The target was a TM0996/MTH895 family glutaredoxin-like protein.

Target sequence: MNIQVLGTGCPKCKQLLENAKKAFPGAKVEKVEDLDKILEAGVMMTPALVVDGKVVSSGKVLSPEDIRKLKK

Starting nanobody (VHH), numbered sequentially: EVQLLESGGGLVQPGGSLRLSCAASGFKVIDAYMSWVRQAPGKGPEWVSGISAHRGNTYYADSVKGRFTISRDNSKNTLYLQMNSLRAEDTAVYYCAKLQRDEEYGYVRFYRGQGTLVTVSS

All structures, and all gains, losses and neutral effects, were computed rather than measured.

## Mutant 1

G50W in CDR2 was combined with V108N and F110V in CDR3. G50 had grazed target L39, V108 had contacted target T46, and F110 had rested against target L39, V43 and M44. Both CDR3 residues also made backbone hydrogen bonds to the target's M44–T46 loop. In silico, affinity declined relative to the starting design, which remained the current lead. No reliable binding mode emerged, leaving the cause unresolved.

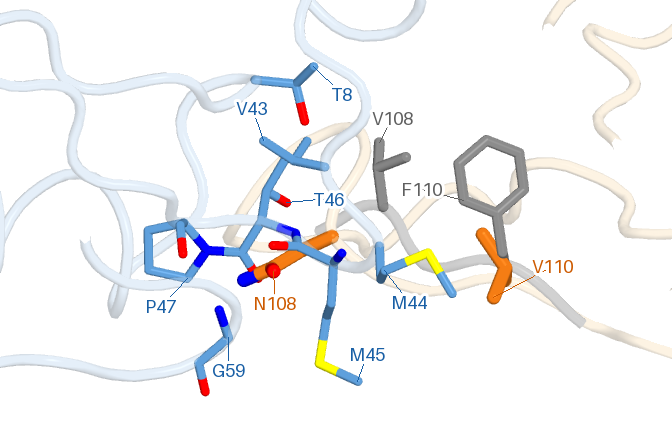
V108N and F110V overlaid on the earlier pose near target M44 and T46, with old side chains gray, new ones orange and target residues blue. Each close-up shows one of several predicted models, with close polar atoms joined by dashes; the text goes by what most predictions agree on, which may be fewer bonds.

## Mutant 2

Y33F in CDR1 accompanied G50M and V108T. Y33 had lain against L35, D36 and L39 on a target helix, hydrogen-bonding to D36. The mutant was predicted to bind less tightly than the current lead. It could not be placed confidently, so loss of the tyrosine hydroxyl was only one possible cause.

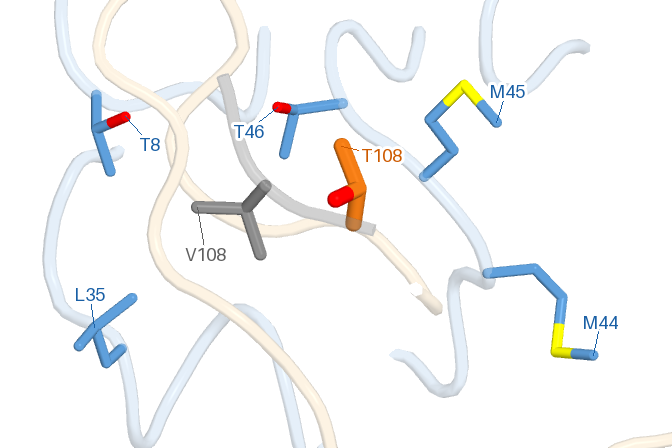
V108T overlaid on the earlier pose near target T8, L35 and T46.

## Mutant 3

Y59K replaced a CDR2 tyrosine that hydrogen-bonded to target D36 and covered target L39 and E40. Predicted binding with Y59K worsened. The geometry was uncertain, but a flexible, charged lysine probably covered the helix less well than a ring, despite the acidic residues nearby.

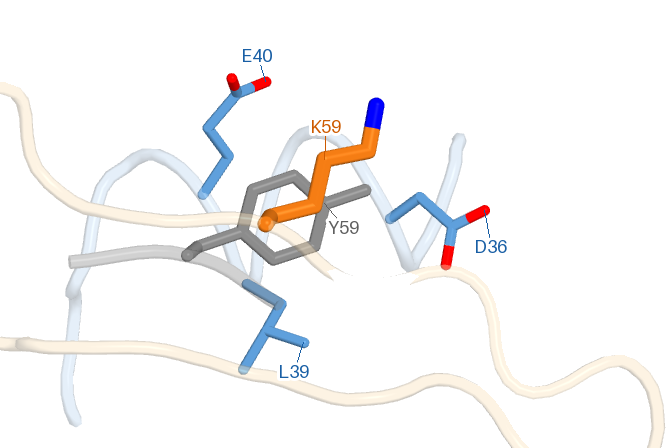
Y59K beside target D36, L39 and E40.

## Mutant 4

Y59V put a small, branched residue at the same helix-facing position. For Y59V, computed binding to the target was lower. Again no dependable structure resulted, although the loss suggested that hydrophobicity alone could not replace the ring's reach.

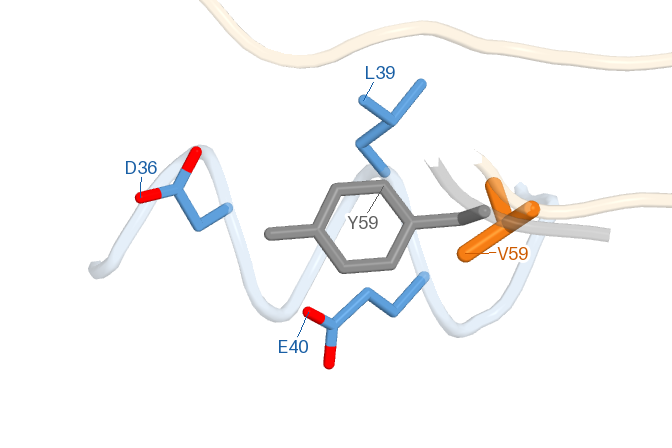
Y59V beside target D36, L39 and E40.

## Mutant 5

G106L added a side chain in CDR3, where the glycine backbone had hydrogen-bonded to target T8. The modelled complex was likely no different in strength from that of the current lead, which was kept. Leucine preserved the bond and reached target G9 and C10, apparently finding room but little benefit.

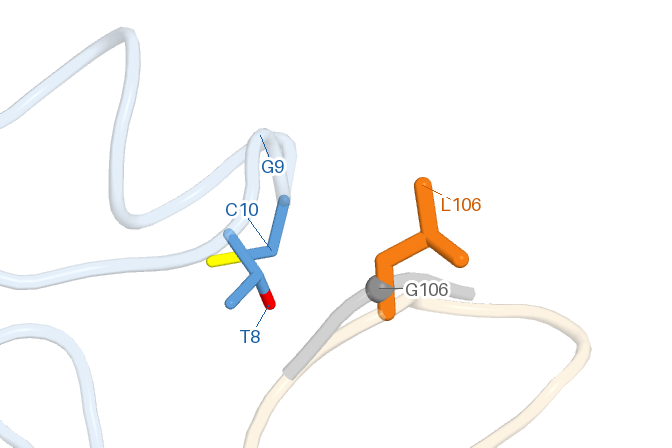
G106L beside target T8, G9 and C10.

## Mutant 6

Y33N and G50S altered two residues bordering target L39, with Y33 also contacting target L35 and D36. In silico, affinity fell below that of the current lead. No trustworthy arrangement was obtained. Either reduced helix coverage at binder position 33 or crowding at position 50 could have contributed.

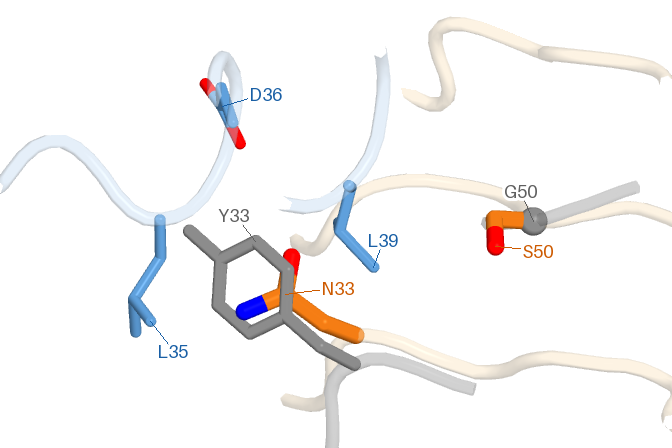
Y33N and G50S near target L35, D36 and L39.

## Mutant 7

Y59F, Y105F and Y107F each removed a hydroxyl. Y59 had bonded to target D36, while in CDR3, Y105 had skimmed target C10 and P11 and Y107 had contacted C10. The mutant was predicted to bind as tightly as the current lead and was not adopted. F59 lost the hydrogen bond but still covered target L39 and E40, and F107 additionally reached target M45. The ring at position 59 thus seemed more important than its hydroxyl.

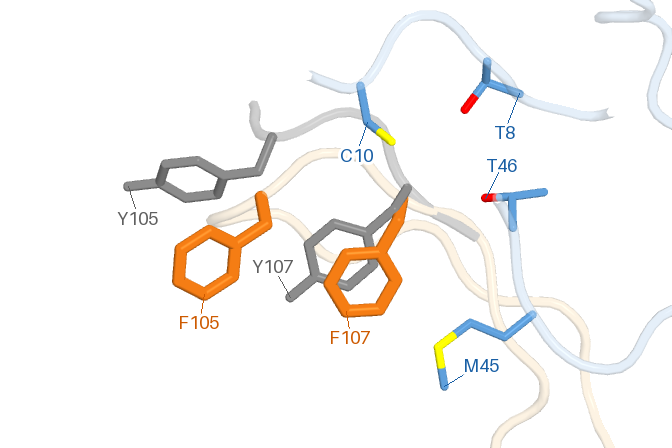
Y107F and Y105F near target C10, M45 and T46.

## Mutant 8

G50F, Y59W and F110I changed residues surrounding target L39, with Y59 also touching target E40 and F110 touching target V43 and M44. Modelled binding with these mutations worsened. The binder's placement was unresolved, but the enlarged CDR2 residues may have crowded the target helix.

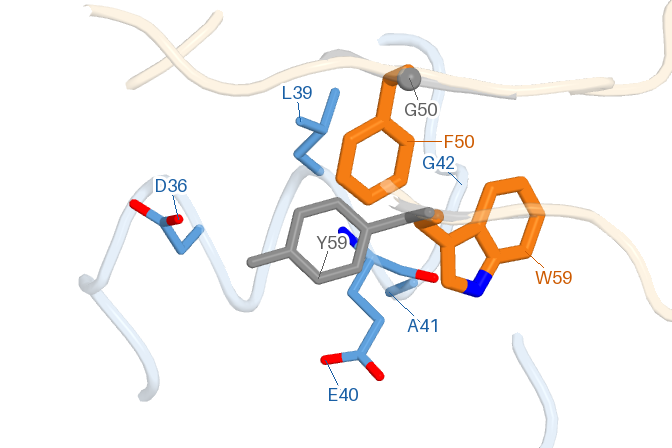
Y59W and G50F overlaid on the earlier pose near target L39, E40 and G42.

## Mutant 9

Y107N and R109Y replaced CDR3 residues lying against target C10 and M45, respectively. The predicted complex was likely tighter, and this mutant became the current lead. N107 kept its C10 contact and hydrogen-bonded to the backbone of target T46, Y109 lay against M45, and binder V108 gained contact with target T8. Both the added bond and the pairing of an aromatic ring with methionine were plausible contributors, but neither mutation was tested alone.

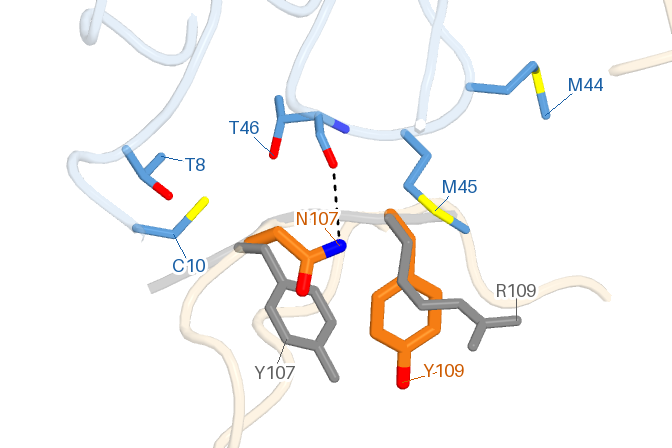
Y107N and R109Y near target C10, M45 and T46.

## Mutant 10

Y33E, V108L and Y109W were introduced together. Y33 had bonded to target D36, V108 had engaged target T8 and T46, and Y109 had covered target M45. In silico, affinity declined relative to the current lead. E33 lost contact with D36, consistent with repulsion between acids. CDR3 also appeared to slip along the target loop: L108 moved to target M45, W109 paired with the target M44 backbone, and binder residues 107 and 108 lost their bonds to T46.

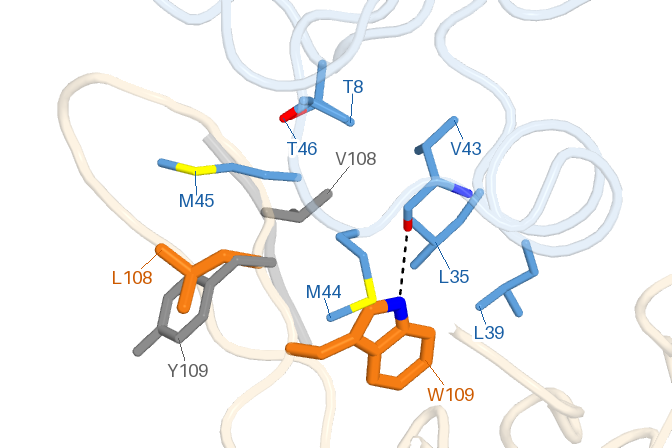
V108L and Y109W near target L39 and V43–T46.

## Mutant 11

Y59A and Y105I removed one ring covering target L39 and E40 and another grazing target C10 and P11. The mutant was expected to bind less tightly than the current lead. A59 reached only E40, whereas I105 remained peripheral, making the uncovering of L39 the likelier cause.

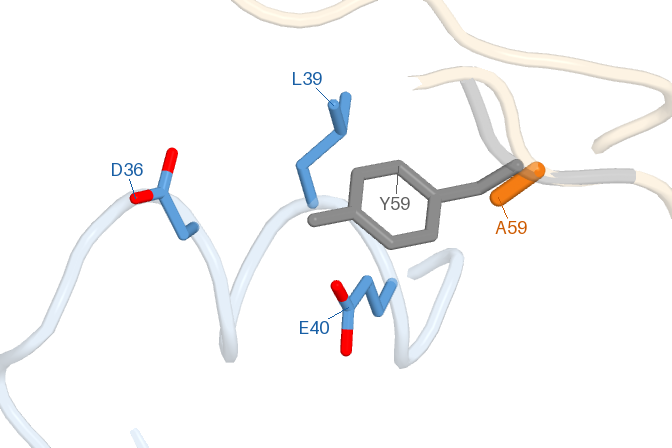
Y59A beside target D36, L39 and E40.

## Mutant 12

F110L shortened a residue that contacted target L39 and M44 and paired with the M44 backbone. Predicted binding with F110L improved, and the mutation entered the current lead. L110 kept its interactions with M44 but no longer reached L39. The contacts did not explain the gain, though leucine may have fitted with less strain.

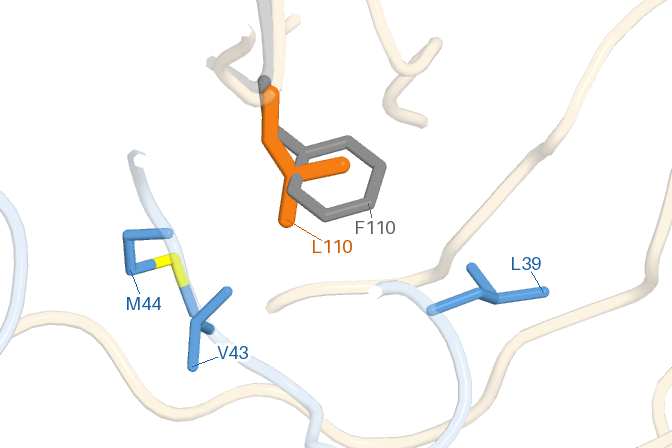
F110L beside target L39, V43 and M44.

## Mutant 13

Y105L, G106H and L110I altered residues that had respectively brushed target C10 and P11, bonded to target T8, and engaged target M44. For this combination, computed binding was lower. H106 added contact with C10, I110 still engaged M44, and binder L99 reached target L39, but binder V108 stopped packing against target T46. Isoleucine's branch near the backbone may have disturbed the loop, although its effect was not isolated.

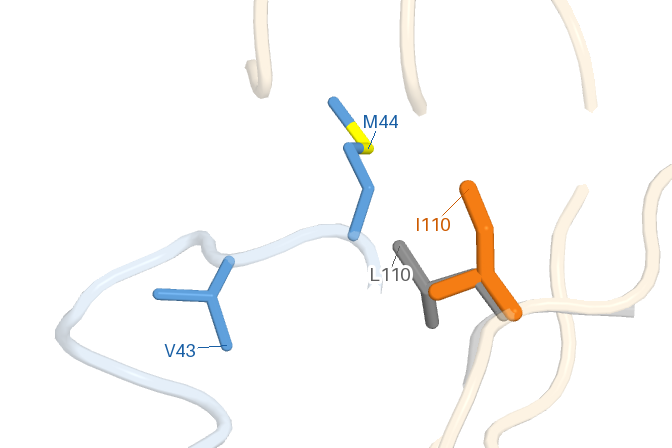
L110I beside target V43 and M44.

## Mutant 14

G50Y placed a large ring where glycine had scarcely met target L39. The modelled complex was likely far looser than with the current lead. Y50 contacted L39 and hydrogen-bonded to the target V43 backbone, but binder Y33 and Y59 lost their packing against target D36 and L39, respectively. The ring probably wedged its neighbours off the helix, at a cost its own contacts could not repay.

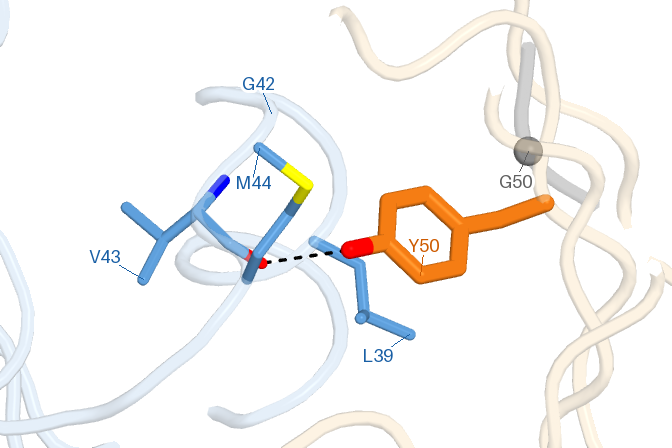
G50Y near target L39, G42 and V43.

## Mutant 15

L99Y and Y105F changed marginal CDR3 residues, the first near target L35 and the second near target C10 and P11. In silico, affinity was on par with the current lead, which was retained. Y99 reached target L39 and bonded to the target V43 backbone. Binder R101 lost its hydrogen bond to target T8 and V108 its packing against target T46, perhaps cancelling those additions.

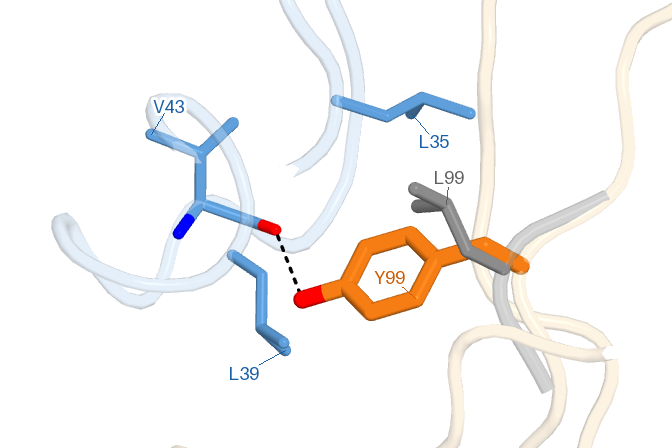
L99Y near target L35, L39 and V43.

## Mutant 16

Y33R, Y105V and V108L were combined. Y33 had contacted target L35, D36 and L39, Y105 had skimmed target C10 and P11, and V108 had engaged target T46. The mutant was predicted to bind more tightly and became the current lead. R33 formed a salt bridge with D36 while still covering both leucines, and V105 stayed peripheral. L108 kept the backbone bonds to T46, unlike in mutant 10, and extended to target T8, L35 and I38. Charge pairing and fuller hydrophobic packing may both have helped, but their shares could not be separated.

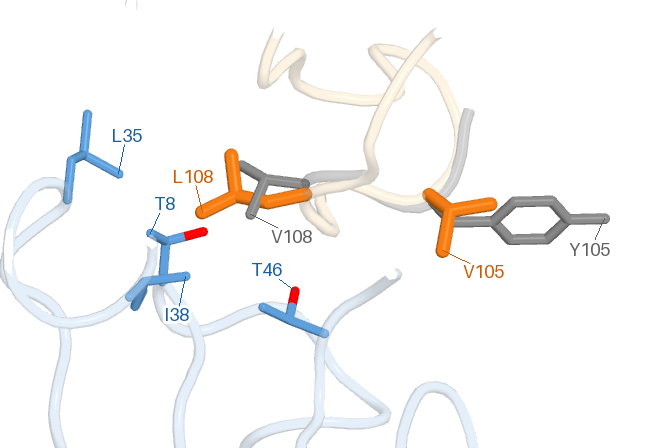
V108L and Y105V with target T8, L35, I38 and T46.

## Mutant 17

A53N altered a CDR2 residue with no consistent target contact. Predicted binding with A53N held, and the current lead was unchanged. N53 only brushed target D36, probably too lightly to matter.

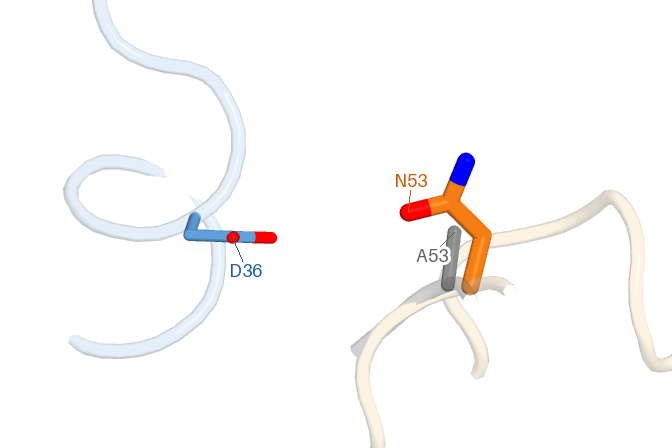
A53N near target D36.

## Overall assessment

The best design was mutant 16, carrying Y33R, Y105V, Y107N, V108L, R109Y and F110L. Its predicted binding was far better than that of the starting design, and its interface was modelled with moderate confidence.

Final sequence: EVQLLESGGGLVQPGGSLRLSCAASGFKVIDARMSWVRQAPGKGPEWVSGISAHRGNTYYADSVKGRFTISRDNSKNTLYLQMNSLRAEDTAVYYCAKLQRDEEVGNLYLYRGQGTLVTVSS

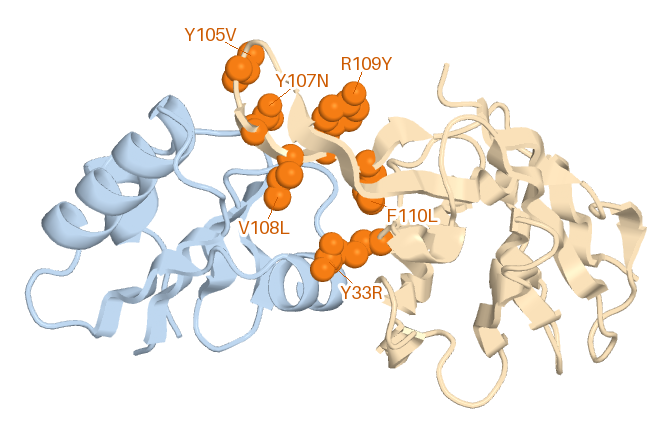
The final complex, with the target pale blue, the binder pale orange and side chains differing from the start as orange spheres.

The predictions favored a binder whose CDR3 paired with the backbone of target T46 and M44 through positions 108 and 110. Leucine at 110 was supported by a single mutation, whereas hydrogen-bonding N107, hydrophobic L108 and aromatic Y109 were supported only in combinations. Framework V37, P45 and W47 also enclosed target M44, and binder R101 bonded to target T8. Against the target's L35–E40 helix, the models favored tyrosine or phenylalanine at binder position 59 and, again in combination, a long, positively charged residue at 33.

The predictions argued for keeping glycine at binder position 50, where bulk was especially costly, and against non-aromatic residues at 59. More tentatively, they disfavored an acid at 33 and valine or isoleucine at 110. Added contacts brought no predicted gain when they disturbed the established helix packing or loop pairing.